The target was a putative toxin-antitoxin system toxin component of the PIN family, from Bacteroidota.

Target sequence: MRLILDTNVLVSANIQRSYPYFIVDRVFVDSTLQLCISEELFAEYVEVLNREKFAKFLDFHTRAQALLRDIGTYALKFTPTTKVTLISDEPDNRLLELAETCGADYLVTGNTNDFKMTEYKGTKIVSPKEFFEVLNR

Starting nanobody, numbered sequentially along the chain: QVQLQESGGGLVQAGGSLRLSCAASGSISSDYILGWYRQAPGKQRELVAVIFGGTPDYADSVKGRFTISRDNAKNTVYLQMDSLRPEDTAVYYCNADSIGYSARDYWGQGTQVTVSS

Predicted structure:
Amino acid sequence: MRLILDTNVLVSANIQRSYPYFIVDRVFVDSTLQLCISEELFAEYVEVLNREKFAKFLDFHTRAQALLRDIGTYALKFTPTTKVTLISDEPDNRLLELAETCGADYLVTGNTNDFKMTEYKGTKIVSPKEFFEVLNR
Amino acid sequence: QVQLQESGGGLVQAGGSLRLSCAASGSISSDYILGWYRQAPGKQRELVAVIFGGTPDYADSVKGRFTISRDNAKNTVYLQMDSLRPEDTAVYYCNADSIGYSARDYWGQGTQVTVSS
Repeated sequence: MRLILDTNVLVSANIQRSYPYFIVDRVFVDSTLQLCISEELFAEYVEVLNREKFAKFLDFHTRAQALLRDIGTYALKFTPTTKVTLISDEPDNRLLELAETCGADYLVTGNTNDFKMTEYKGTKIVSPKEFFEVLNR
Repeated sequence: QVQLQESGGGLVQAGGSLRLSCAASGSISSDYILGWYRQAPGKQRELVAVIFGGTPDYADSVKGRFTISRDNAKNTVYLQMDSLRPEDTAVYYCNADSIGYSARDYWGQGTQVTVSS
């Protein structure tokens, strides 16, 4: 199963032990799950997880650096070649470009309402709670 | 386009209590860190409390005295302030801060809390 994680899922996983945390934790111990990234998405992860505003959460940046190292080591890397302009927020279009390129089964995001659709070319767009329910069927 | 409106400030004697409310207009998703900050005259704005999901965190100076909570149905954040001290005197600001890449933070206009000795 191939999945894409929106950046907000990674941020949430480093703040509290809820569905985003359990999904991120599962990704690195379950060999049936393959996290997919692009160069642009990984650069976005690095930029956002290093924002100073998250210093208010104890040990956030220490956990974030460990997570970035694991993603950089184990994630499947793709180079999207198509342009998507379906959403006004360009970073969200890049998630759909990656999904099409890697044949992702799921796109997990904390902001499903920011997307126009619940499925894009075979990729299901789901909340962390919805995806956790998929994992535990 | 989130707007934040604080209420509940006022004058209170030391040892007293106040409850601040912050009502949000527009949609506040689970992707927002909600918080209270304060600024005393001539001081920098400082963090008081934040809540993300159901998990609160507090500045050391208020831990055990203040409680942040969220009512999702009312789209409202509360700050219960107990055992107030004169050094808690400040303008208190509500903040909603997105954890996403492109989203922006929002601030209320503030509410004055004055603690007399």

All structures and changes in binding were computational predictions, and none was confirmed by measurement.

The first step combined F52Q, D97W and I99L. Binder F52 had rested on target S12, I15 and Q16, D97 had formed a salt bridge with target K53, and I99 had contacted target N8, V11, S12 and F54. Once these mutations were introduced, the nanobody became a much weaker binder in the prediction. No reliable pose emerged, and no single mutation could be blamed. The starting design remained the incumbent, the best so far and the basis for the next step.

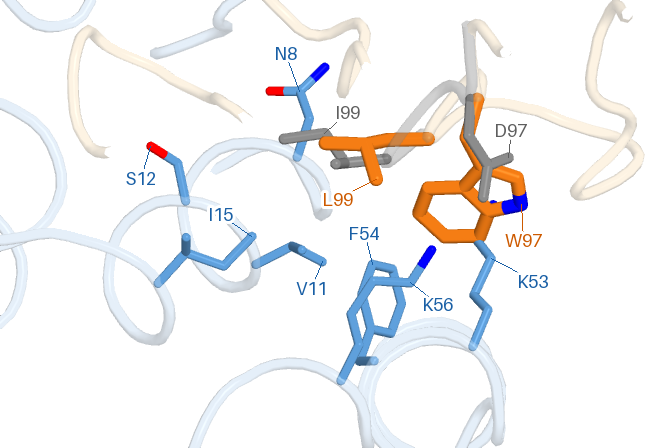
I99L and D97W are overlaid on the earlier pose near target V11, K53 and F54, with old side chains gray, new ones orange and target residues blue. In every panel, a dashed line is a polar contact in that particular model; some don't hold up in repeat predictions, and the text doesn't count them.

The second step paired F52K and D97E with Y101V, replacing a tyrosine that lay against target E44, V48 and P91. Were these adopted, the model indicated, the target would be held far more weakly. The binder could not be placed with confidence, leaving the cause unresolved.

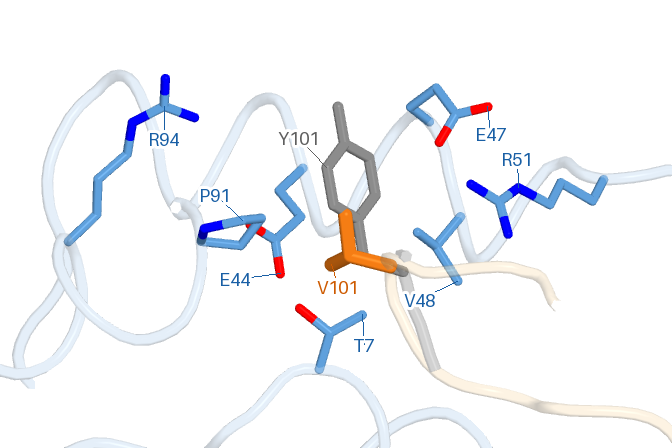
Y101V is shown near target E44, V48 and P91.

The third step tested F52R alone, removing the ring beside target S12, I15 and Q16. With it introduced, predicted affinity fell sharply. No dependable pose remained, but a flexible, charged chain probably suited this uncharged patch poorly.

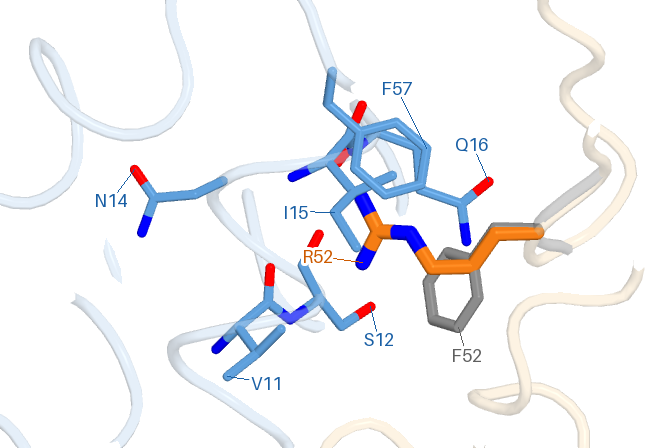
F52R is overlaid on the earlier pose near target S12, I15 and Q16.

Next, D97Y replaced the acidic partner of target K53. Once it was made, the nanobody became a weaker predicted binder. Tyrosine lay against target K53 and F54, but the salt bridge disappeared, as did the backbone hydrogen bond between binder S98 and target K53. Aromatic packing apparently did not repay these polar losses.

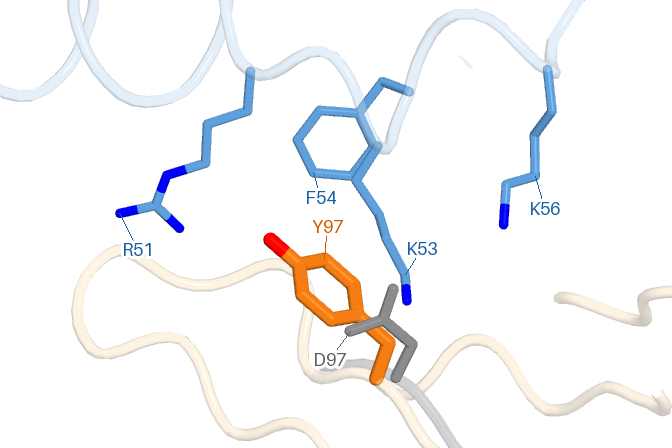
D97Y is shown near target K53, F54 and K56.

The fifth step combined D31H and S98A. Binder D31 had contacted target N8, G110 and N111, while S98 had a backbone hydrogen bond to target K53. If the pair were adopted, the target would be expected to be held more weakly. Alanine kept that bond, and histidine bonded to the target backbone at G110 and N111 but left N8. That departure may have mattered, although neither mutation was isolated.

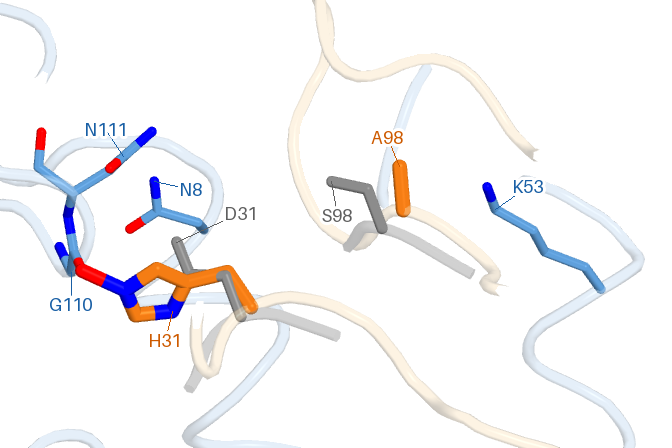
D31H and S98A are shown near target N8, K53, G110 and N111.

Y101P then replaced the CDR3 tyrosine lying on target E44, V48 and P91. With proline introduced, predicted affinity rose, and this variant became the incumbent. P101 retained target E44 and P91 and the backbone hydrogen bond to target R51. Elsewhere, binder I33 reached target I15, and binder D105 took over from D97 in the salt bridge to target K53. Proline restricts the backbone and may have steadied a favorable loop shape.

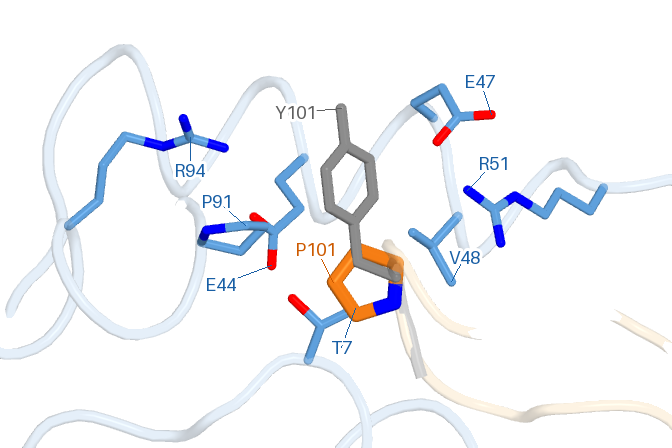
Y101P is shown near target E44, V48, R51 and P91.

The seventh step, S98L, enlarged the residue whose backbone bonded to target K53. Once leucine was introduced, the design became a far weaker binder in the model. No trustworthy pose was found; a bulky side chain perhaps disturbed the loop that presented this bond.

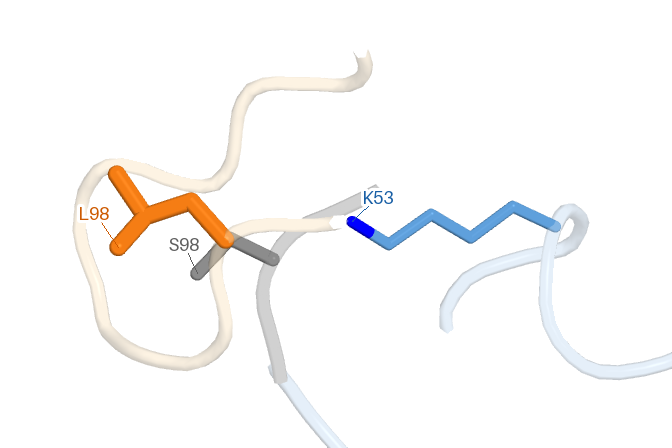
S98L is shown beside target K53.

F52Y, G53S and S98Q followed together. Binder F52 had covered target S12, I15 and Q16, G53 had grazed target Q16, and S98 had bonded to target K53. Were the set adopted, the predicted hold on the target would be much weaker. The pose was uncertain. The result fitted a dislike of bulk at position 98 without establishing it.

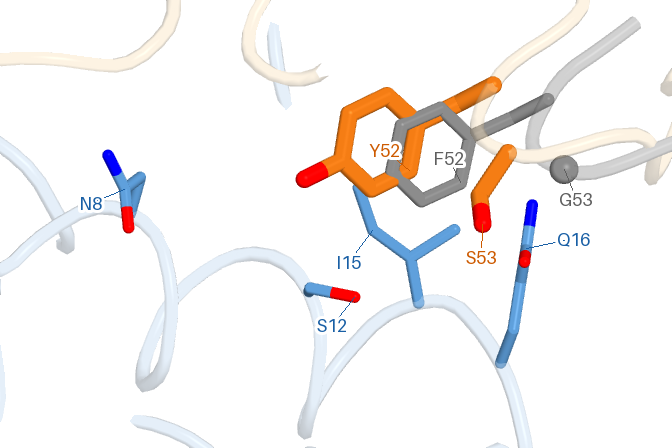
F52Y and G53S are shown near target S12, I15 and Q16.

The ninth step introduced D31N, D97S and G100D. In the incumbent, D31 lightly touched target N8, G110 and N111, D97 formed a salt bridge with target K56, and the G100 backbone bonded to target R51. With these mutations, computed affinity fell steeply. No reliable complex was available to explain why.

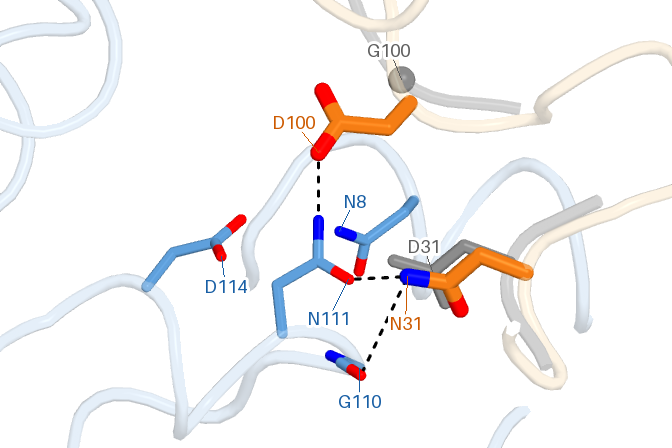
D31N and G100D are shown near target N8, N111 and D114.

The tenth step made F52W, S98G and P101A, at residues that respectively met target S12, I15 and Q16, target K53, and target E44, R51 and P91. Once they were introduced, the nanobody became a much weaker predicted binder. G98 and A101 preserved their predecessors' contacts, but W52 kept only target S12, and binder I33 lost target F54. The larger ring may have fitted poorly, or the other mutations may have loosened CDR3.

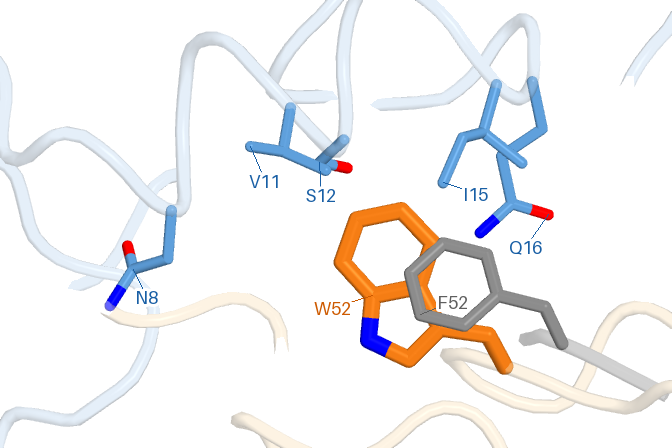
F52W is shown near target S12, I15 and Q16.

S29T added a methyl group to a CDR1 residue that just brushed target N111. Should it be adopted, the model suggested, the target would be held far more weakly. Threonine only skimmed target G110, N111 and N113, while binder I33 and D105 lost the contacts gained with Y101P. The local contacts did not explain so large an effect.

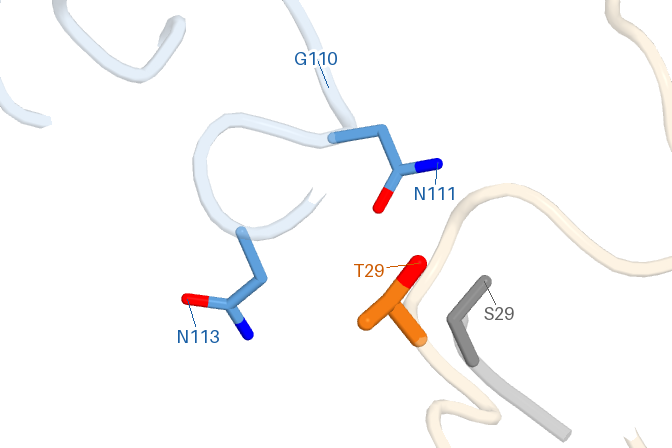
S29T is shown near target G110, N111 and N113.

The twelfth step combined D97Y, at the residue engaging target K53 and K56, with G100Y, at the backbone bond to target R51. With both tyrosines introduced, predicted affinity dropped greatly, and the binder's placement became uncertain. D97Y had already been unfavorable alone, and another ring may have added crowding.

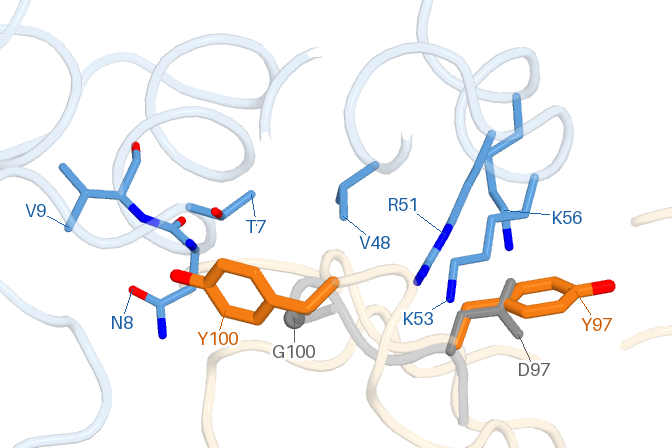
G100Y and D97Y are overlaid on the earlier pose near target N8, R51, K53 and K56.

Next came S30P, V50W and G100R. Binder S30 and V50 had grazed target G110 and K56 respectively, and G100 had bonded to target R51. Once mutated, the design became a weaker binder by prediction. Yet P30 met target N111, W50 met target I15 and F57, and R100 formed salt bridges with target D89 and D92. Binder D31 also approached target D114, so repulsion between like charges may have offset these additions.

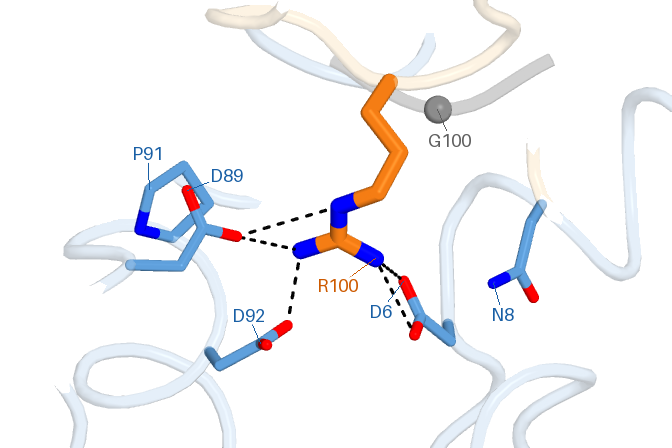
G100R is shown near target D89, P91 and D92.

The fourteenth step paired G53Q with A103D. Binder G53 had brushed target Q16, and A103 had no lasting contact. Were the pair adopted, the target would be held more tightly according to the model, so both joined Y101P in the incumbent. Binder Q53 only skimmed target S12 and Q16, and D103 found no steady partner, leaving the gain unexplained by contacts.

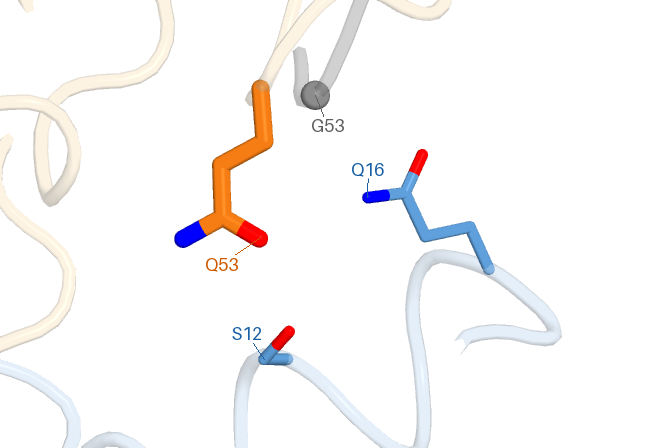
G53Q is shown near target S12 and Q16.

N95I and G100N then altered a marginal contact with target K56 and the backbone bond to target R51. With them introduced, predicted affinity held about steady, and the incumbent was retained. Binder N100 bonded to target N8 instead of R51, while binder P101 exchanged target P91 for T7 and V48. Gains and losses plausibly cancelled.

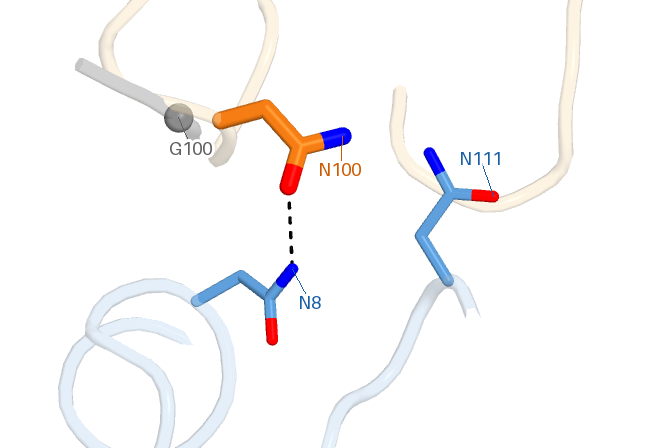
G100N is shown near target N8 and N111.

The sixteenth step combined D31L, D57N and D97E. Binder D31 had lightly touched target N8, G110 and N111, D57 had no steady partner, and D97 had engaged target K53 and K56. Once these were introduced, the nanobody became a tighter predicted binder and the new incumbent. L31 settled against target N8, G110 and N111, binder N57 met target F57, and E97 kept the salt bridge to target K56. Better packing and removal of an acid near target D114 may have helped, although no mutation was tested separately.

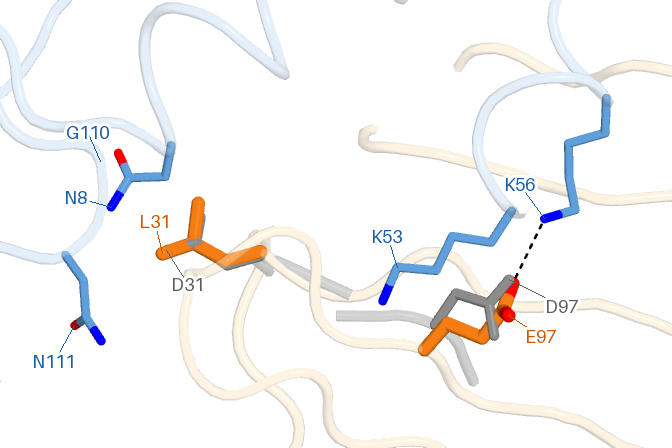
D31L and D97E are shown near target N8, K53, K56 and N111.

This design, carrying D31L, G53Q, D57N, D97E, Y101P and A103D, was the best overall. Its interface was modelled with confidence, and it was predicted to bind far better than the start.

Final sequence: QVQLQESGGGLVQAGGSLRLSCAASGSISSLYILGWYRQAPGKQRELVAVIFQGTPNYADSVKGRFTISRDNAKNTVYLQMDSLRPEDTAVYYCNAESIGPSDRDYWGQGTQVTVSS

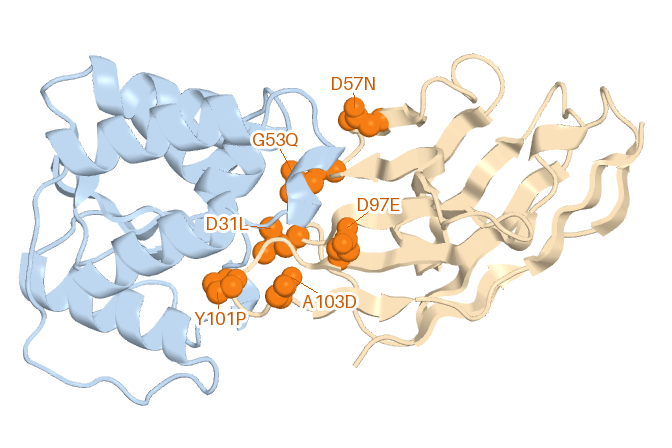
The final complex is shown with the target pale blue, the binder pale orange and the mutated side chains as orange spheres.

The predictions favored a binder with hydrophobic side chains on the target's uncharged patches: F52 on target S12, I15 and Q16, I33 on target F54 and F57, I99 on target N8, V11 and F54, and L31 on target N8, G110 and N111. Polar Q53 and T55 supplied hydrogen bonds to target Q16. Acids suited the basic stretch, with binder E97 paired to target K56 and, in the final complex, D103 to target R51 and K53. In CDR3, small S98 and G100 and rigid P101 presented backbone hydrogen bonds to target K53 and R51.

The single mutations argued against arginine at binder position 52, tyrosine at 97, leucine at 98 and threonine at 29. Every variant that replaced F52 fared much worse in the predictions, although most carried other mutations, and added contacts alone did not ensure tighter predicted binding.